Student: How does a small helical binder grip a surface where greasy side chains lie beside acidic ones? The target is a DsrE family protein from Bacillales, and the binder is a 64-residue minibinder.

Target sequence: MTSAQKFVIIIQANQQDVGKAVHGLLYGYELHEEGFEVEILFDGAGTEWPNAFSNAEHPFNGLFKQVMKAGIIKGGCQACSGFFDTADDVREAGVSLVGNEKTGGHIPFAQYIKDGYLPIVL

Starting binder: SLNIDFKKLTLRDLMALMSEMEANGAFQSEEGIAKAAAVTDYYFRRRNGEPPDSAEELEAFLAS

A model of the two together, with the target as the first chain:
């Protein structure tokens, strides 16, 4: 391993910006392949992506399955999935909901920083 | 435009293609999205040792 740096990629892009969501997945995959510890989270409007990508008819379903297989997709924001009505969709795609009482159900962003993750938000 | 050898497509080549395709508006249309997905699927099939479509067929599709 050439680096101890950890990354958390937070995908907030909405459905009209599939390019940002795809780049988030590809950046995460590249970092993972280079041996970095990487976590990918879906946040805000981005909590719609697990359902969209898990659809076998979606053009990027294959990419999503590859990145899931790499084990780096770690969750979707619990609070945001409530606001966007996506919580069941996220779980059905095989993606956990992440959040805790201290963060009001939101992803624990500050804790990631304290744990040494470099955040990349798309 | 990028000079990419699809028979030796690397992840960096894929990322460069995605950026060029986005700059050309690919993610704004169903056709462009299909092309971006095709090159992405081609990369992963080659990486996984699966027989991909020919590089020539992919290139023709991307140029169409």
């Amino acid at each position: 391993m050439t680096s101890a740096q950890k990354f958390v990629i937070i995908i907030q892009a909405n459905q009209q910006d599939v390019g940002k969501a795809v780049h988030g997945l590809l950046y995460g995959y590249e970092l993972h392949e280079e041996g970095f510890e990487v976590e990918i989270l879906f946040d805000g409007a981005g909590t719609e992506w697990p359902n969209a990508f898990s659809n076998a008819e979606h053009p990027f379903n294959g990419l999503f399955k590859q990145v899931m297989k790499a084990g780096i997709i770690k969750g979707g924001c619990q609070a945001c999935s409530g606001f966007f009505d996506t919580a069941d969709d996220v779980r059905e795609a095989g993606v956990s909901l992440v959040g805790n009482e201290k963060t009001g159900g939101h992803i624990p962003f500050a804790q990631y920083i304290k744990d040494g993750y470099l955040p990349i938000v798309l | 435009s990028l000079n990419i050898d699809f028979k030796k497509l690397t992840l960096r080549d894929l990322m460069a293609l995605m950026s060029e395709m986005e700059a050309n508006g690919a993610f704004q249309s169903e056709e462009g999205i299909a092309k971006a997905a095709a090159v992405t699927d081609y990369y992963f099939r080659r990486r996984n040792g699966e027989p991909p479509d020919s590089a020539e067929e992919l290139e023709a599709f991307l140029a169409s």

Tutor: It has to cover the nonpolar surface while accommodating the charges. All structures and mutation effects here come from computational prediction, not measurement. On the binder's first helix, L11, M15 and M18 lie along target L26, Y27, Y29 and E30. Binder F27, in a loop, and I33 and A37, on the second helix, cover the patch around target V18, P59 and F60. Farther along, binder T40 and F44 meet target L63, and R47 reaches target Y29 and E33.

Student: Tell me whether L14P affects how the binder binds the target.

Tutor: It seems to: predicted binding weakens. Binder L14, in the first helix, only grazes target L26, yet the mutant cannot be placed reliably on the target. Proline lacks a backbone amide hydrogen, so it probably disrupts the helix.

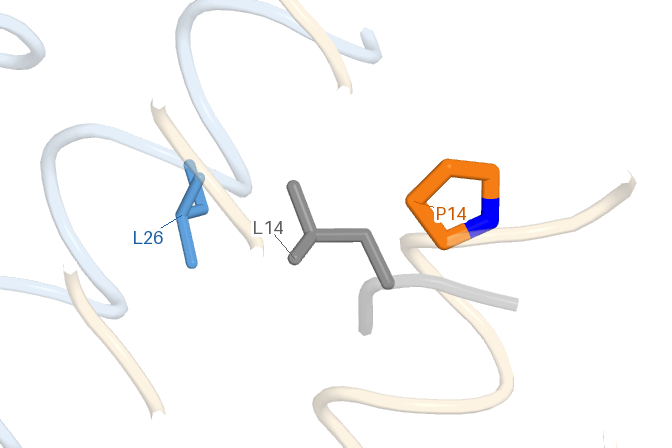
Binder mutation L14P beside target L26, with the old side chain gray, the new one orange and the target residue blue. Throughout, dashed lines are the polar contacts of just the one model drawn; the discussion ignores those that don't recur across predictions.

Student: Is binding preserved, improved, or reduced following S19A+I33W?

Tutor: Reduced, in the prediction. Binder S19 brushes target H23, while I33 rests against target V18, P59 and F60. The mutant has no dependable bound arrangement. Tryptophan may be too bulky for that patch, but this pair doesn't separate the two effects.

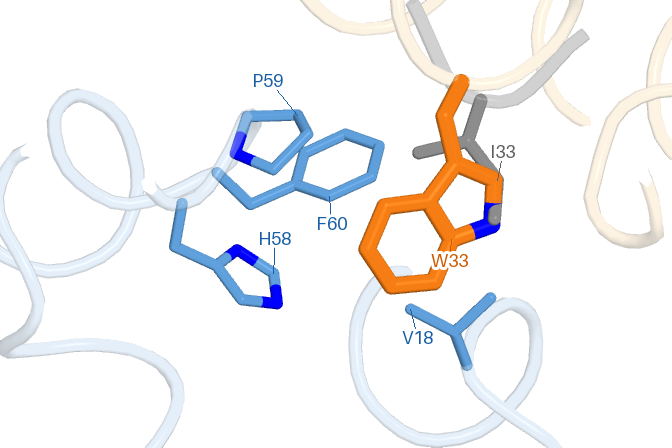
Binder mutation I33W with target V18, H58, P59 and F60.

Student: How would R47E change the interaction with the target?

Tutor: It likely wouldn't change it; predicted binding is about the same. Binder R47 lies against target Y29, hydrogen-bonds to it and forms a salt bridge with target E33. Glutamate keeps a hydrogen bond to Y29 but puts negative charge near E33. The salt bridge therefore looks dispensable, though the design keeps R47.

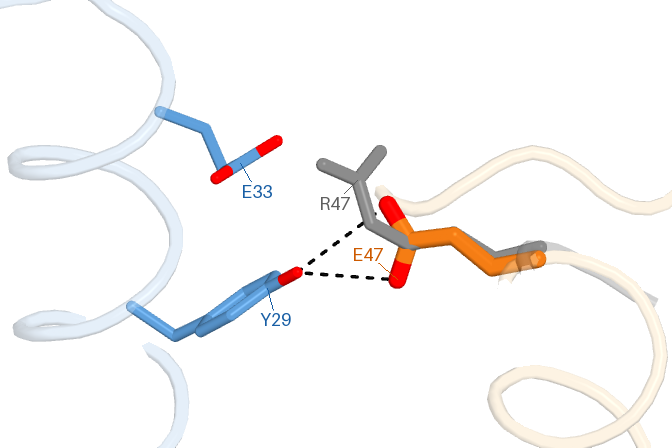
Binder mutation R47E with target Y29 and E33.

Student: True or false: L11Q+I33V would cost the binder some of its binding.

Tutor: True, binding is predicted to drop. Binder L11 leans on target Y29 and E30, and glutamine makes that position polar, while valine shortens the side chain facing target V18, P59 and F60. The mutant's placement is uncertain, and neither mutation can be blamed from this pair alone.

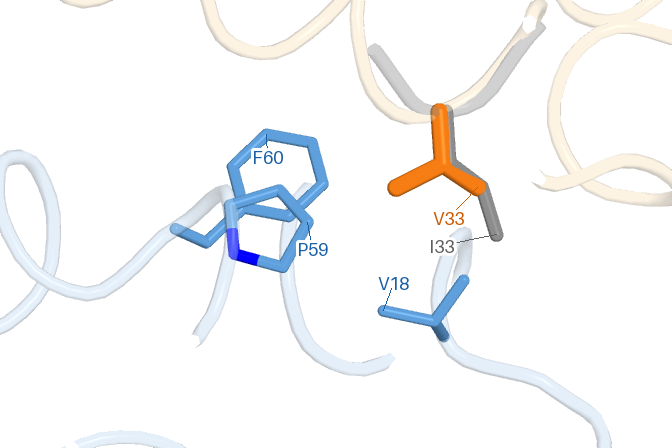
Binder mutation I33V with target V18, P59 and F60.

Student: Tell me whether I33F+D41W affects binding.

Tutor: It seems to: modelled binding weakens. Both positions are on the binder's second helix, where I33 meets the nonpolar patch and D41 skims target P59, G62 and L63. Two large rings might crowd this face, but there is no trustworthy complex to confirm it.

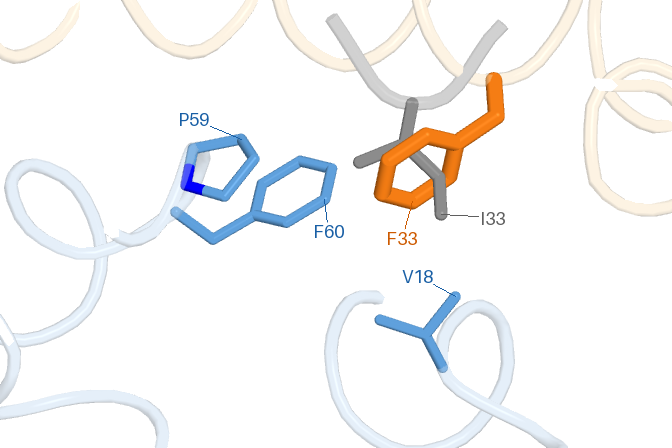
Binder mutation I33F with target V18, P59 and F60.

Student: Is binding preserved, improved, or reduced following M15W+I33M?

Tutor: Reduced, as computed. Binder M15 lies against target L26 and Y27, and tryptophan replaces its flexible chain with a rigid ring. Methionine, meanwhile, removes the branching of binder I33. Both remain hydrophobic, so shape may be the trouble, though the new contacts are unresolved.

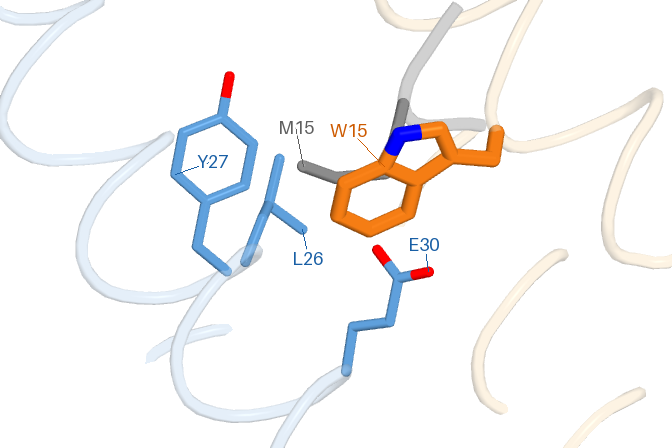
Binder mutation M15W with target L26, Y27 and E30.

Student: How would A37M+R47Y change the interaction?

Tutor: It is expected to weaken it greatly. Binder A37 sits against target P59 and F60, where methionine needs more room, and tyrosine cannot reproduce the salt bridge from binder R47 to target E33. No reliable binding geometry emerges, so the cause stays open.

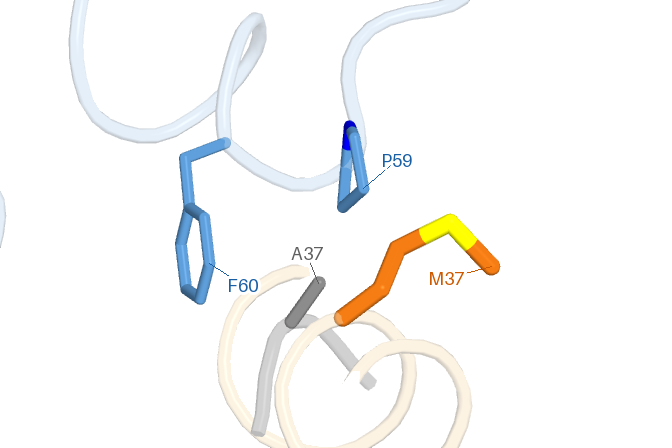
Binder mutation A37M with target P59 and F60.

Student: True or false: F27I+R47M would cost some binding.

Tutor: True, predicted binding falls. The ring of binder F27 covers target V18, G19 and F60, and the mutant finds no convincing fit. Since binder position 47 tolerates glutamate, losing the ring is the likelier cause, but that is only an inference.

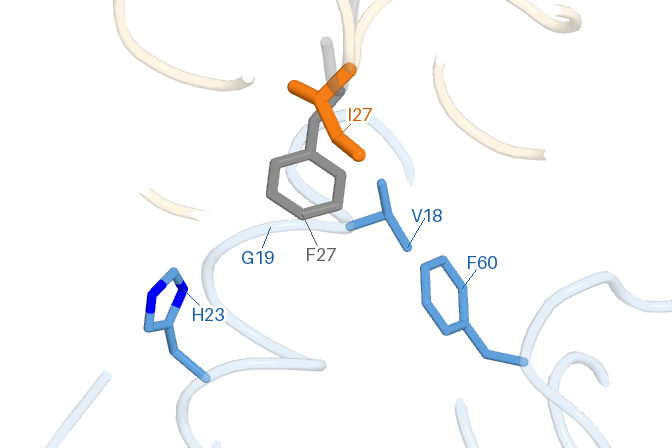
Binder mutation F27I with target V18, G19, H23 and F60.

Student: Tell me whether L9F affects binding.

Tutor: It seems to: predicted binding improves, and this becomes the best design so far. Neither leucine nor phenylalanine at this binder loop position keeps steady contact with the target. Elsewhere, binder L11 gains contact with target E33, and binder E22 leaves the like-charged target D17 to touch and hydrogen-bond with target H23. Binder T40 loses its packing against target L63. The ring may act indirectly, by adjusting how the helices sit.

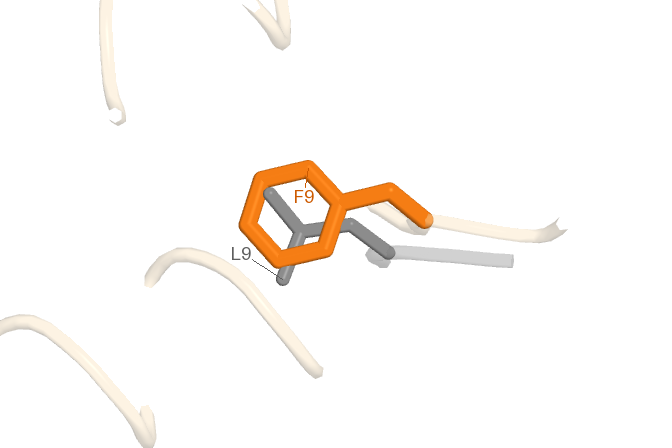
Binder mutation L9F, with no target residue near enough to draw.

Student: With L9F carried forward, is binding preserved, improved, or reduced following L11F?

Tutor: Sharply reduced, in the prediction. Binder L11 fits against target Y29, E30 and E33, whereas phenylalanine meets target L26 and E30. Binder E22 also loses its hold on target H23, and binder F27 its contact with target V22. The larger ring apparently shifts the wider interface.

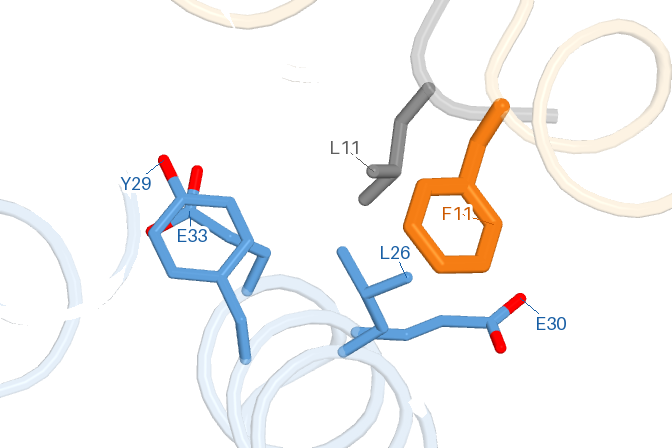
Binder mutation L11F with target L26, Y29, E30 and E33.

Student: How would I33W alone change the interaction?

Tutor: It would weaken it severely, by the prediction. In the best design so far, binder I33 touches target V18 and P59; with tryptophan, the binder has no settled position. This isolates the mutation and suggests the site lacks room for so large a ring.

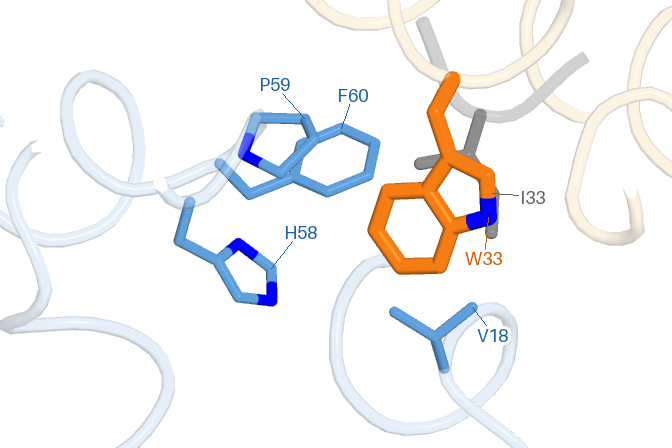
Binder mutation I33W with target V18, H58, P59 and F60.

Student: True or false: D41G would cost some binding.

Tutor: True, and the computed loss is large. Binder D41 only grazes target P59, G62 and L63, and glycine makes no lasting contact. Packing also disappears between binder E22 and target H23, and between binder F27 and target V22. Glycine's flexibility may destabilize the second helix.

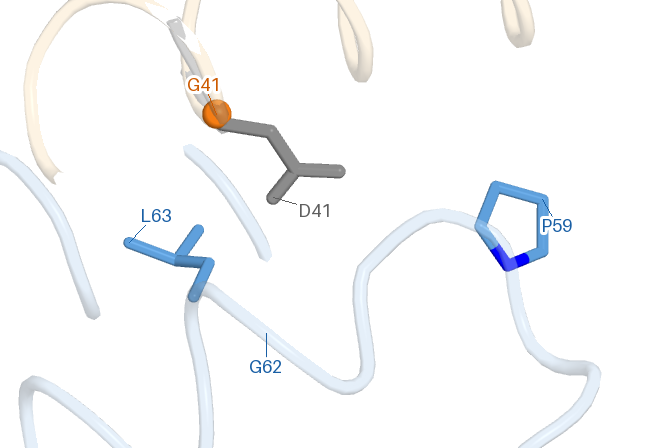
Binder mutation D41G with target P59, G62 and L63.

Student: Tell me whether A37K+T40I affects binding.

Tutor: It seems to: modelled binding improves, and both mutations join L9F in the best design so far. Binder T40 scarcely reaches target F60 and L63, but isoleucine nestles against both. Lysine at binder position 37 keeps alanine's contact with target P59 and gives up F60. A larger, nonpolar residue at 40 plausibly suits those greasy neighbours, though the gain belongs to the pair.

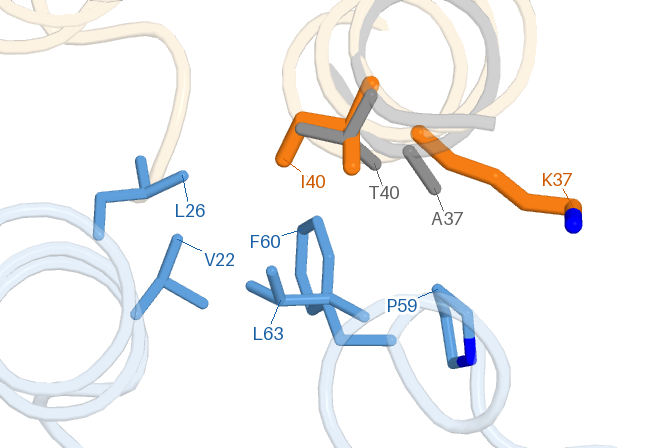
Binder mutations A37K+T40I with target V22, L26, P59, F60 and L63.

Student: Is binding preserved, improved, or reduced following I33A?

Tutor: Greatly reduced, as predicted by the modelling. Binder I33 spans target V18, P59 and F60, while alanine reaches only P59. Binder E22 and F27 also lose packing with target H23 and V22, respectively. A methyl group seems too small to seat this part of the binder.

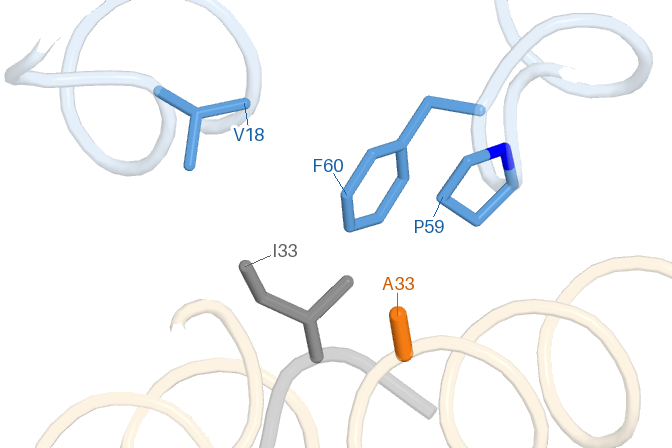
Binder mutation I33A with target V18, P59 and F60.

Student: How would S19H+K37A change the interaction?

Tutor: It likely wouldn't; computed binding is about level, and neither mutation is kept. Histidine, like binder S19, only brushes target H23. Alanine at binder position 37 regains target F60 alongside P59. Lysine thus looks unnecessary, pointing to T40I for the earlier gain, unless histidine masks a loss.

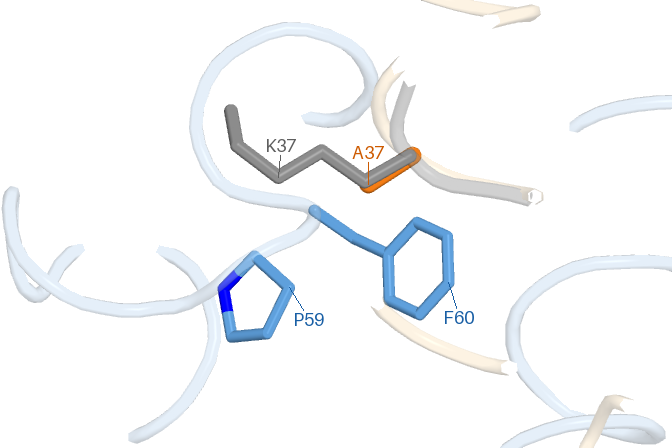
Binder mutation K37A with target P59 and F60.

Student: True or false: K37Y would cost some binding.

Tutor: True, predicted binding falls steeply. Binder K37 rests on target P59, and the tyrosine mutant cannot be positioned with confidence. Alanine is small and lysine can bend aside, whereas a rigid ring may collide with target P59 and F60.

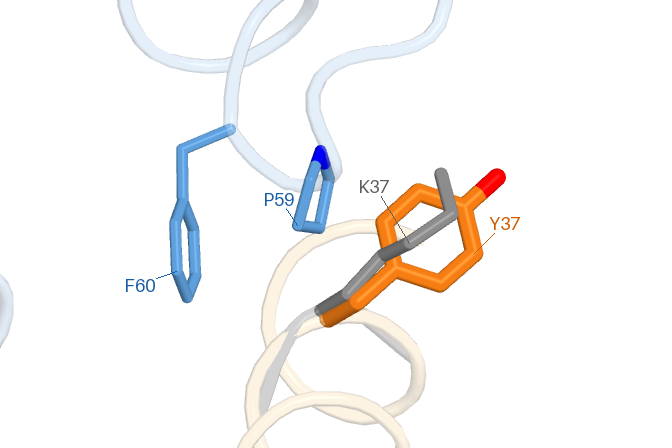
Binder mutation K37Y with target P59 and F60.

Student: Tell me whether M15H affects binding.

Tutor: It seems to: expected binding weakens greatly. Binder M15 lies across target L26, Y27 and E30. Histidine still touches L26 and Y27 and hydrogen-bonds to E30, but binder E22, F27 and I33 lose packing with target H23, V22 and V18, respectively. The new bond apparently cannot replace methionine's pliable, nonpolar fit.

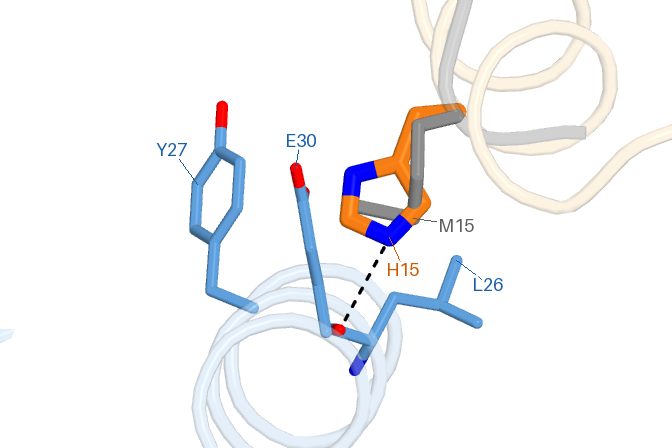
Binder mutation M15H with target L26, Y27 and E30.

Student: Is binding preserved, improved, or reduced following I33V alone?

Tutor: Preserved, in the prediction, though the design keeps I33. Valine loses target V18 but holds P59 and F60, so a medium, branched side chain seems sufficient. That casts suspicion on L11Q in the earlier L11Q+I33V mutant, although the background differs.

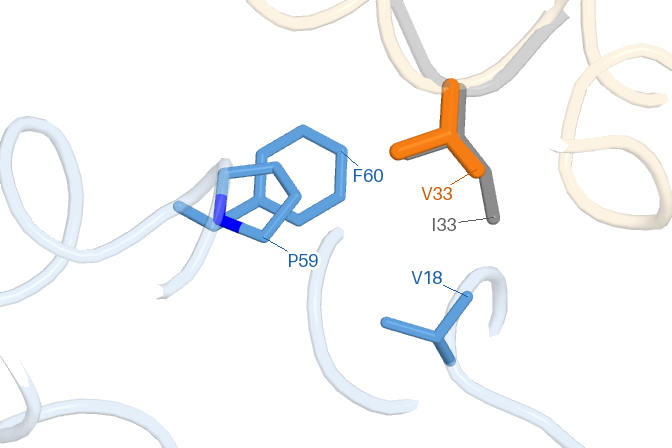
Binder mutation I33V with target V18, P59 and F60.

Student: How would S19H+S29T change the interaction?

Tutor: It likely wouldn't; predicted binding stays similar, and neither is adopted. Binder position 19 trades a glancing touch on target H23 for packing against target Y27, without evident benefit. Binder loop position 29 has no steady target contact as either serine or threonine.

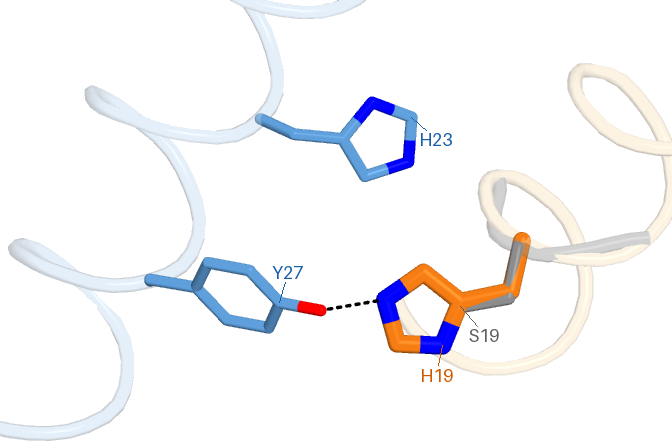
Binder mutation S19H with target H23 and Y27.

Student: Which design comes out best overall?

Tutor: The one carrying L9F+A37K+T40I. It is predicted to bind far better than the starting design, and its interface is modelled with confidence.

Final binder: SLNIDFKKFTLRDLMALMSEMEANGAFQSEEGIAKAKAVIDYYFRRRNGEPPDSAEELEAFLAS

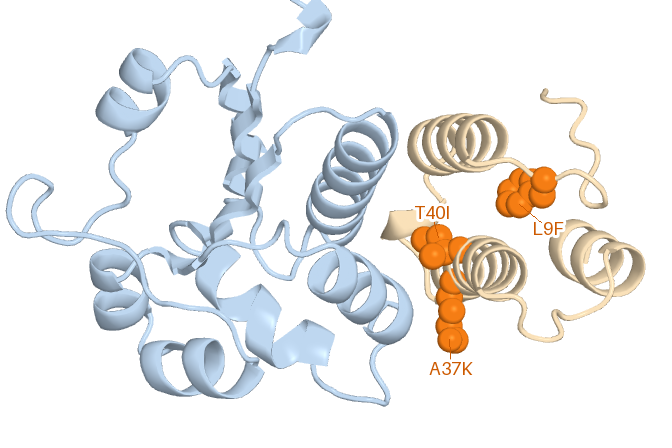
The whole final complex, with the target pale blue, the binder pale orange and the side chains changed by L9F+A37K+T40I as orange spheres.

Student: What does this target want from a binder?

Tutor: The predictions favor closely sized nonpolar side chains on intact helices. On the binder's first helix, that means leucine at 11 and methionine at 15, against the target stretch from L26 to E33. On the second, it means isoleucine or valine at 33 against target P59 and F60, alanine or lysine at 37, and probably isoleucine at 40 against target F60 and L63. In the binder's loops, the ring of F27 seems worth keeping, and F9 appears to help indirectly. Binder M18, E22, A36 and F44 also make contacts, but their alternatives are untested, while the salt bridge from binder R47 looks optional.

The predictions argue against proline at binder position 14 or glycine at 41, even though those helical positions hardly meet the target. At the interface itself, they favor avoiding phenylalanine at binder position 11, histidine at 15, tyrosine at 37, and anything as small as alanine or as large as tryptophan at 33.